Side-chain changes in a nanobody designed against hydroxymyristoyl-ACP dehydratase

The target is hydroxymyristoyl-ACP dehydratase from Streptosporangiaceae: MTALTATVLLDPDEPVLAGHYPGFPVFPGVRVVELADQTVRASAADLELAEIVSARFLRPVLPGDLITVEATLRGGDCTAVVTTDRGETARLRLRYREIGKGGNP

The starting nanobody, numbered sequentially rather than by an antibody scheme, is: EVQLVESGGGLVQPGGSLRLSCAASGFTISNYVMSWVRQAPGKGLEWIGRIRANRSTGYNPSLKSLVTISRDNSKNTLYLQMNSLRAEDTATYYCARFIPIPGLNFLIVDIWGQGTTVTVSS

The two are predicted to dock like this:
Amino acid sequence: MTALTATVLLDPDEPVLAGHYPGFPVFPGVRVVELADQTVRASAADLELAEIVSARFLRPVLPGDLITVEATLRGGDCTAVVTTDRGETARLRLRYREIGKGGNP
Amino acid sequence: EVQLVESGGGLVQPGGSLRLSCAASGFTISNYVMSWVRQAPGKGLEWIGRIRANRSTGYNPSLKSLVTISRDNSKNTLYLQMNSLRAEDTATYYCARFIPIPGLNFLIVDIWGQGTTVTVSS
Repeated sequence: MTALTATVLLDPDEPVLAGHYPGFPVFPGVRVVELADQTVRASAADLELAEIVSARFLRPVLPGDLITVEATLRGGDCTAVVTTDRGETARLRLRYREIGKGGNP
Repeated sequence: EVQLVESGGGLVQPGGSLRLSCAASGFTISNYVMSWVRQAPGKGLEWIGRIRANRSTGYNPSLKSLVTISRDNSKNTLYLQMNSLRAEDTATYYCARFIPIPGLNFLIVDIWGQGTTVTVSS
């Protein structure tokens, strides 16, 4: 079992925030999943994301938020909890597999 | 050894002002995004603002009119000026060094200071 954590800032002046521009308040859930995945793979570079088993999005991430990702990886199974000072933002269950452990045809 | 050491905290009356300092050692502060973060008792971390290498500042929208971040490169020191302090500004104040996450548009904290406590009370 491996416990992983990261604390990150969504800089309110980041140009990517303009990508939310078509009326979306902050980050879509896919961006939250990407952050969680990057947190896991920073410590487990031999793994790749195979499946998003479940994703629950409770609150948006807003410009200027500090975001804490807490991930627990057991084998290929990962639970990630994403929080801000307003509480739990997302809860994810992800499944990983080894990179390059491929099927031959 | 890389360190950040905050100072200047203490007891201050409501309506008062306070300047916090963060002395950096082991690296050149002007090469990094530097930030102030606070944590009120029983609460989570709240981002206050940051200063970039080019001195461009950005602030938490909820705090923008109350705080000013600056740095003195010759002293390798980051500052937080706080004005019109209120009881809700009671917190431990941290400085932090941020680096970008490659491929994503987030800044990650890689170095935290030890914190300095500010108490706003009559």

All structures and outcomes described here are computed predictions, and none has been measured.

The first round makes N105S in the binder's CDR3, where the asparagine only grazes target L10, E14, V16 and R31. The variant scores level with the starting sequence, which remains the working design. Serine forms a hydrogen bond to target E14, apparently too small a benefit to matter.

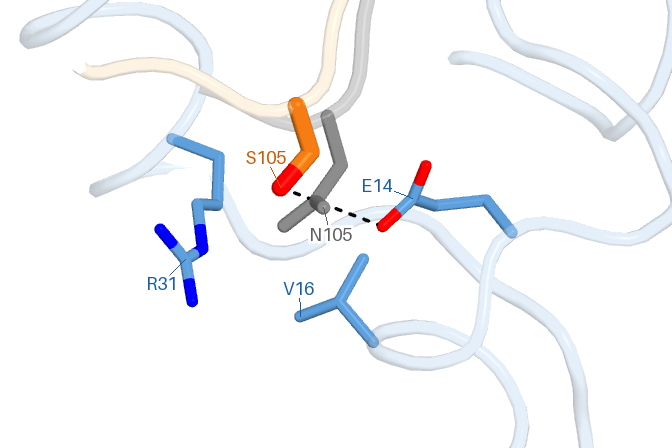
N105S, with the old side chain in gray, the new one in orange, and target E14, V16 and R31 in blue. In every panel, a dashed line is a polar contact in that particular model; the description keeps to bonds found in a majority of the models.

Y59L replaces a CDR2 tyrosine that brushes target P12. There is no predicted gain or loss, and the tyrosine stays. Leucine makes the same marginal contact, suggesting that the ring contributes little.

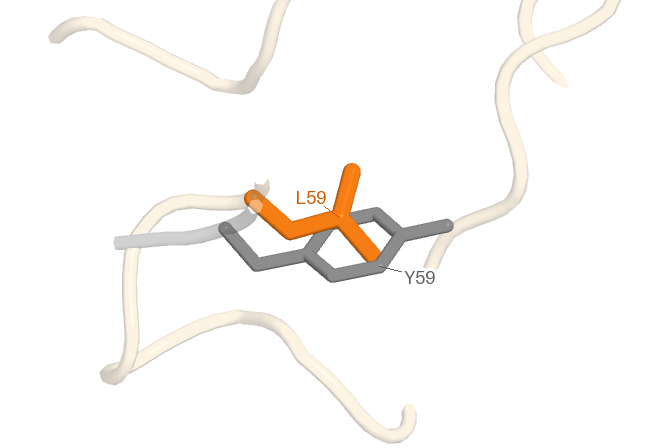
Y59L, with no target residue near enough to draw.

R52K alters a CDR2 arginine that forms salt bridges with target D11 and E14. It scores about the same as the working design and is set aside. Lysine keeps the charge but scarcely reaches D11, so these bridges seem dispensable.

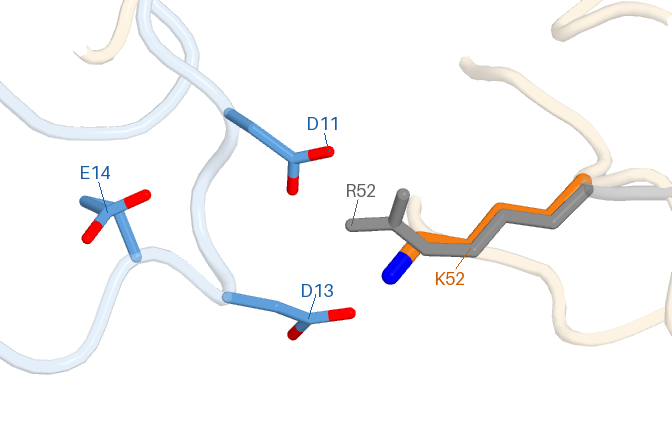
R52K beside target D11, D13 and E14.

I108L changes a CDR3 isoleucine that rests against target V8. The result is a predicted gain, and L108 enters the working design. Leucine lies against the same valine, so the contacts do not explain the difference. Moving the branch point away from the backbone may allow an easier fit.

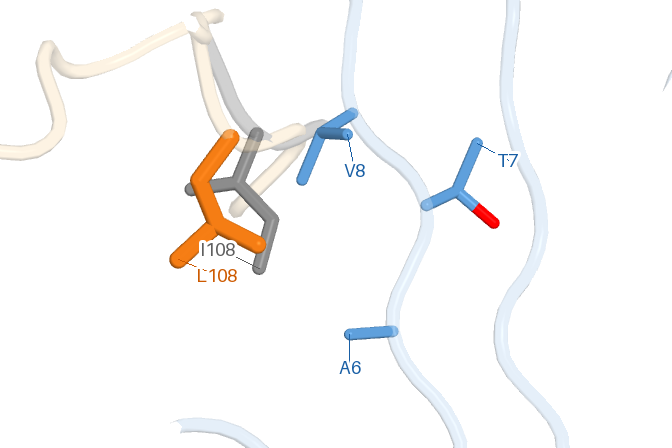
I108L beside target A6, T7 and V8.

F106H/L107Y/L108D rewrites a stretch of CDR3. Binder F106 sits among target V8, L10, L35 and I67, L107 lies against target L9 and hydrogen-bonds to it backbone to backbone, and L108 touches target V8. The variant scores far below the working design and is dropped. It cannot be placed reliably on the target, so its contacts are unknown. Putting histidine and a charged aspartate against a hydrophobic surface is a plausible cause, though no single change can be blamed.

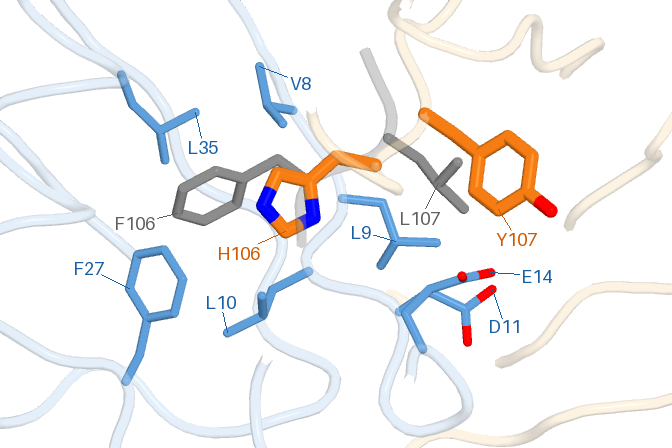
F106H and L107Y with target V8, L9, L10, D11, E14, F27 and L35.

I101M/F106Y/V109S also falls within CDR3. I101 skims target V8, L35 and Q38, F106 occupies its hydrophobic site, and V109 meets target T7 through both its side chain and a backbone hydrogen bond. The combination scores on a par with the working design and is not kept. M101 settles more closely against V8, L35 and Q38. Y106 trades target L10 for F27 and hydrogen-bonds to the backbone of target R31, while S109 keeps the backbone pairing and swaps packing for a further hydrogen bond to T7. Opposing effects may be cancelling.

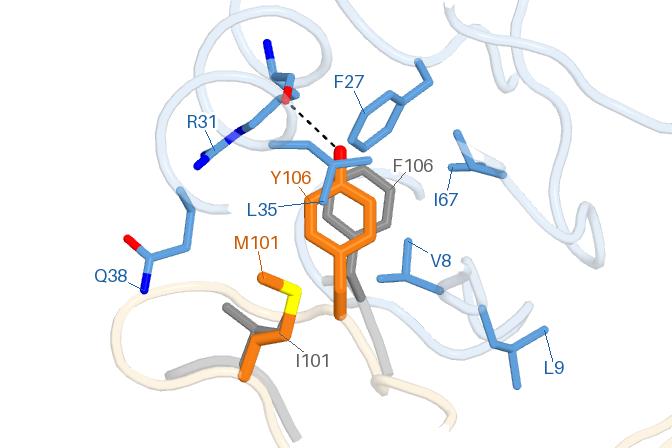
F106Y and I101M with target V8, F27, R31, L35, Q38 and I67.

L104D puts an acid in place of a CDR3 leucine that leans on target E34. A predicted loss follows, and leucine is retained. Aspartate forms a salt bridge with target R31, which probably fails to repay the lost packing and the cost of bringing a negative charge near E34.

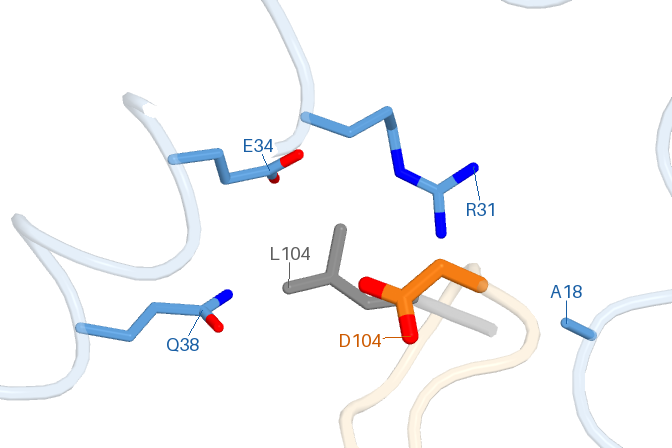
L104D beside target R31, E34 and Q38.

L107T shortens the CDR3 leucine that covers target L9 and pairs with its backbone. This scores below the working design and is discarded. Threonine preserves the backbone hydrogen bond but loses the packing, which suggests that the nonpolar contact with L9 matters in itself.

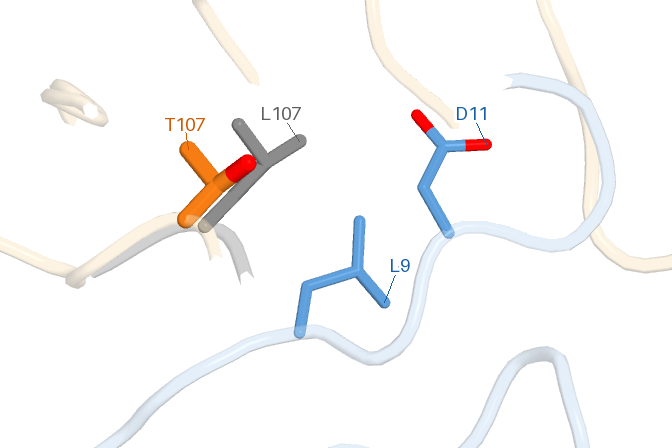
L107T beside target L9 and D11.

T57H changes a CDR2 threonine in faint contact with target D13. The outcome is neutral, leaving the working design as it is. Histidine engages D13 no more closely, as might be expected at the edge of an interface.

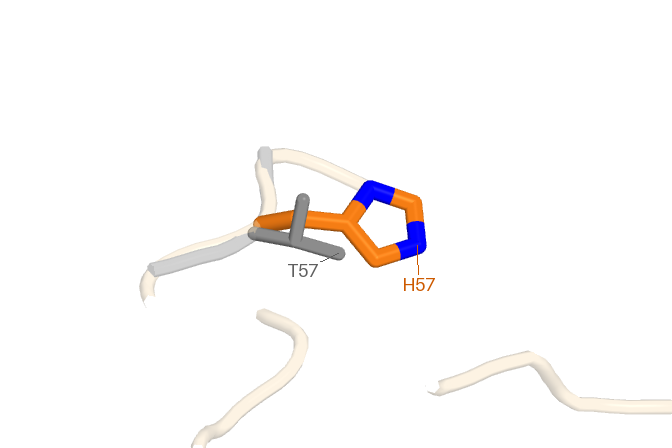
T57H, with no target residue near enough to draw.

F98L acts at the base of CDR3, where phenylalanine lies against target L9. The variant scores above the working design and replaces it. Leucine maintains the L9 contact, and no new interaction accounts for the gain. A smaller, more flexible side chain may simply be easier to accommodate.

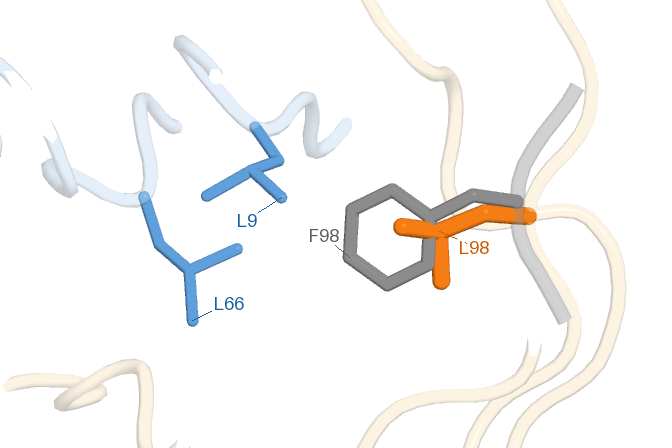
F98L beside target L9 and L66.

F106Y now comes alone, adding a hydroxyl to the CDR3 ring that nestles among target V8, L10, L35 and I67. It brings a predicted loss and is rejected. Tyrosine keeps V8 and L35, touches target R31 and hydrogen-bonds to its backbone, but gives up L10 and I67. Satisfying the hydroxyl may pull the ring out of its best position. The earlier neutral result with Y106 could reflect compensation by M101 or S109, although that design also still had F98.

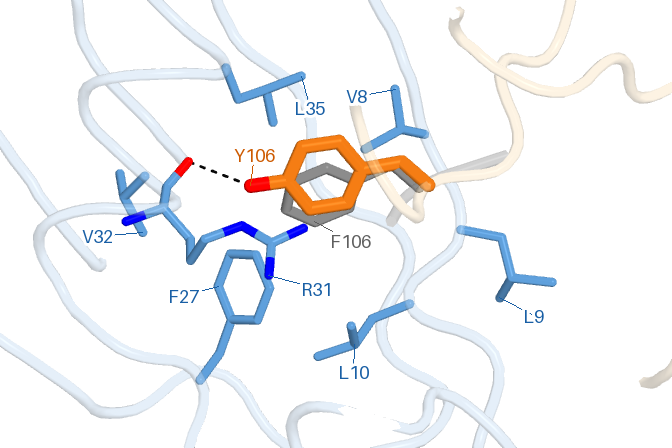
F106Y among target V8, L10, F27, R31 and L35.

T57L/G58A/N105P spans two loops. In CDR2, T57 and G58 have no lasting contact with the target, while N105 in CDR3 grazes target L10, E14, V16 and R31. Together the changes give a predicted gain, and all three are carried forward. L57 remains clear of the target, A58 lightly touches target P12 and D13, and P105 fits against target E14, V16, F27 and R31. Proline adds packing that serine did not and may stiffen the loop, but its contribution is not separated from those of the CDR2 changes.

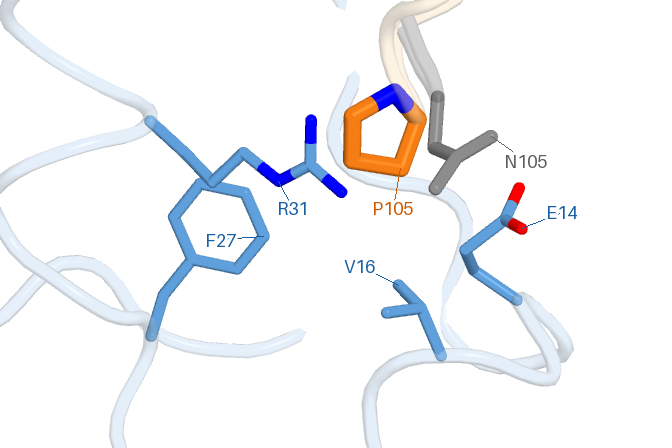
N105P with target E14, V16, F27 and R31.

V109L enlarges the CDR3 valine that rests on target T7 and pairs with its backbone. The two designs score alike, so valine stays. Leucine keeps those contacts and extends to target V8 and L66, while binder F106 picks up target R31. The backbone bond survives with valine, serine and leucine, and may matter more than the side chain.

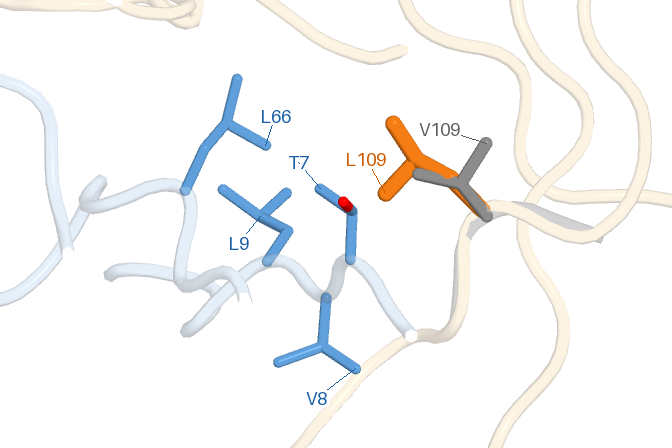
V109L beside target T7, V8, L9 and L66.

In A58G/I101Q/L107K, the CDR2 alanine being replaced brushes target P12 and D13. In CDR3, I101 now lies against target Q38, and L107 covers target L9 and D11. The variant scores below the working design and is not adopted. G58 grazes only D13, Q101 hydrogen-bonds to Q38, and K107 keeps the backbone bond to L9 while exchanging its packing for a salt bridge with target E14. Binder L45, P102 and L104 gain contacts, but P105 loses its contact with E14. Uncovering L9 would fit the loss seen with L107T, although the other changes may contribute.

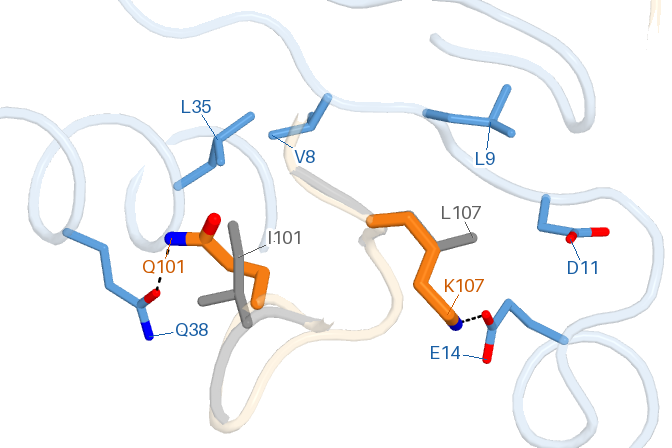
L107K and I101Q with target V8, L9, D11, E14, L35 and Q38.

I101L swaps the CDR3 isoleucine on target Q38 for its isomer. Neither gain nor loss is predicted, and isoleucine remains. Leucine only skims target V8, L35 and Q38, but binder P102 gains a backbone hydrogen bond to Q38 and binder L104 reaches L35. The loop seems able to redistribute its contacts here.

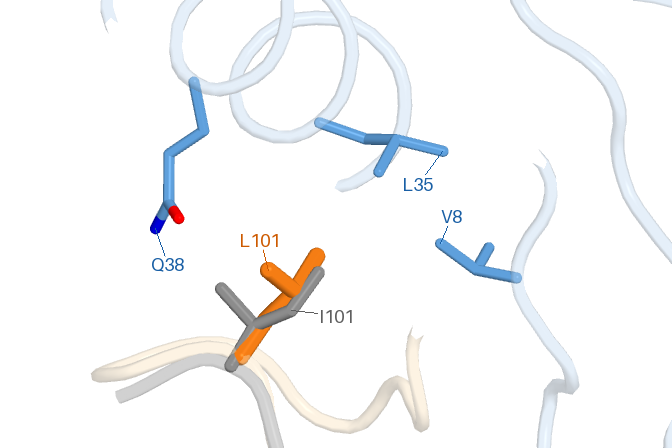
I101L beside target V8, L35 and Q38.

R52H/L104H/P105H introduces histidines into CDR2 and CDR3. Beforehand, R52 forms a salt bridge with target D11, L104 rests on target E34 and Q38, and P105 fits against target E14, V16, F27 and R31. The round ends in a predicted loss, and none of the changes is kept. H52 has no stable contact, H104 makes a backbone hydrogen bond to R31, and H105 touches D11 and V16 while pairing with the D11 backbone. Binder P102 also engages Q38. Because the R52 bridges seemed dispensable earlier, the packing lost in CDR3 is the likelier cause.

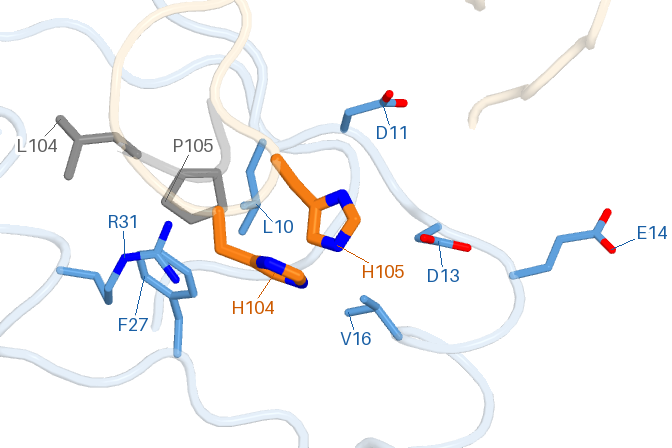
P105H and L104H with target D11, E14, V16, F27 and R31.

R50Y replaces the CDR2 arginine that forms salt bridges with target D11 and D13. It scores level with the working design, which keeps the arginine. Tyrosine lies against target L9 and D11 and hydrogen-bonds to the latter. Elsewhere, binder L45 and P105 gain contacts, while binder L98 parts from L9. The new interactions appear to offset those lost, so a positive charge seems optional here.

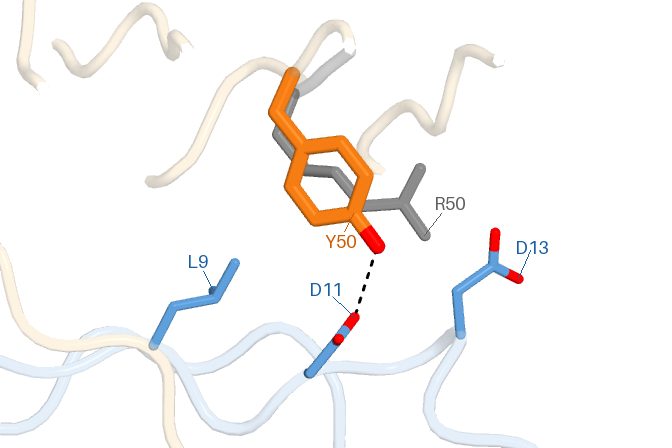
R50Y beside target L9, D11 and D13.

A58Y places an aromatic ring where the CDR2 alanine lightly touches target P12 and D13. The variant scores below the working design and is dropped. Tyrosine presses on P12, and binder L45 and P105 reach target L66 and L10 respectively, so the contacts offer no clear explanation. The ring may be too bulky for this position.

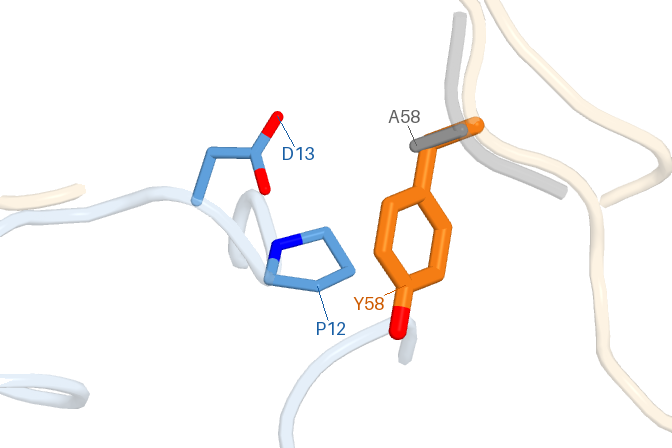
A58Y beside target P12 and D13.

N54S changes a CDR2 asparagine with no persistent target contact. The prediction is essentially unchanged, and asparagine stays. Serine also fails to engage the target, which probably explains the indifference.

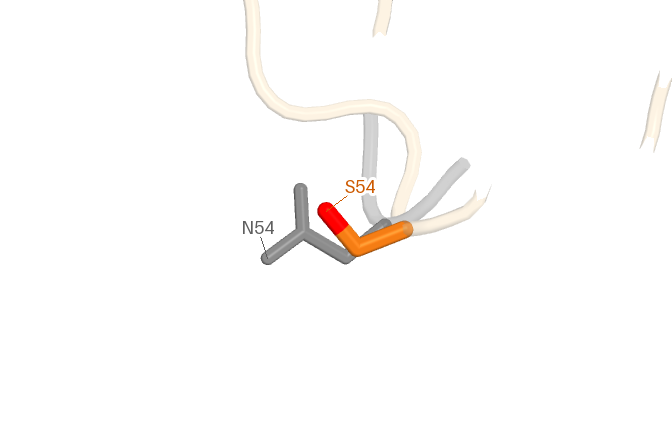
N54S, with no target residue near enough to draw.

The best design overall carries T57L/G58A/F98L/N105P/I108L, scores far above the starting nanobody and has a confidently predicted interface. Its sequence is: EVQLVESGGGLVQPGGSLRLSCAASGFTISNYVMSWVRQAPGKGLEWIGRIRANRSLAYNPSLKSLVTISRDNSKNTLYLQMNSLRAEDTATYYCARLIPIPGLPFLLVDIWGQGTTVTVSS

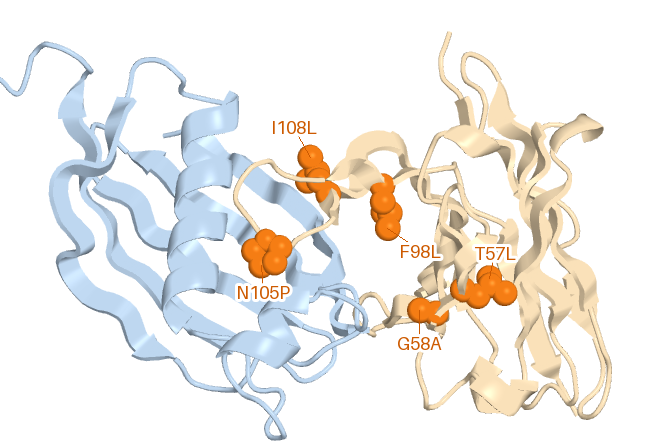
The final complex, with the target in pale blue, the binder in pale orange and the side chains that differ from the start as orange spheres.

Against this target, the predictions favor a largely hydrophobic CDR3 whose backbone, at binder positions 107 and 109, pairs with the target strand at L9 and T7. They favor phenylalanine at 106 for the patch formed by target V8, L10, F27, L35 and I67. Leucine is preferred at 98 and 107 against target L9, at 108 against target V8, and at 104 against target E34 and Q38. Proline at 105 and a small residue at 58 belong to the favored combination, though neither is shown to bring a gain alone. The binder's framework adds V37 and W47 around target L66 and W112 on target T7, none of which is varied.

Binder positions 50, 52, 54, 57, 59, 101 and 109 tolerate the single changes tried. The predictions disfavor tyrosine at 58, tyrosine on its own at 106, and polar or charged replacements for the hydrophobic side chains at 104 and 106 to 108. On this surface, a new salt bridge or hydrogen bond seldom appears to make up for lost nonpolar packing in the middle of CDR3.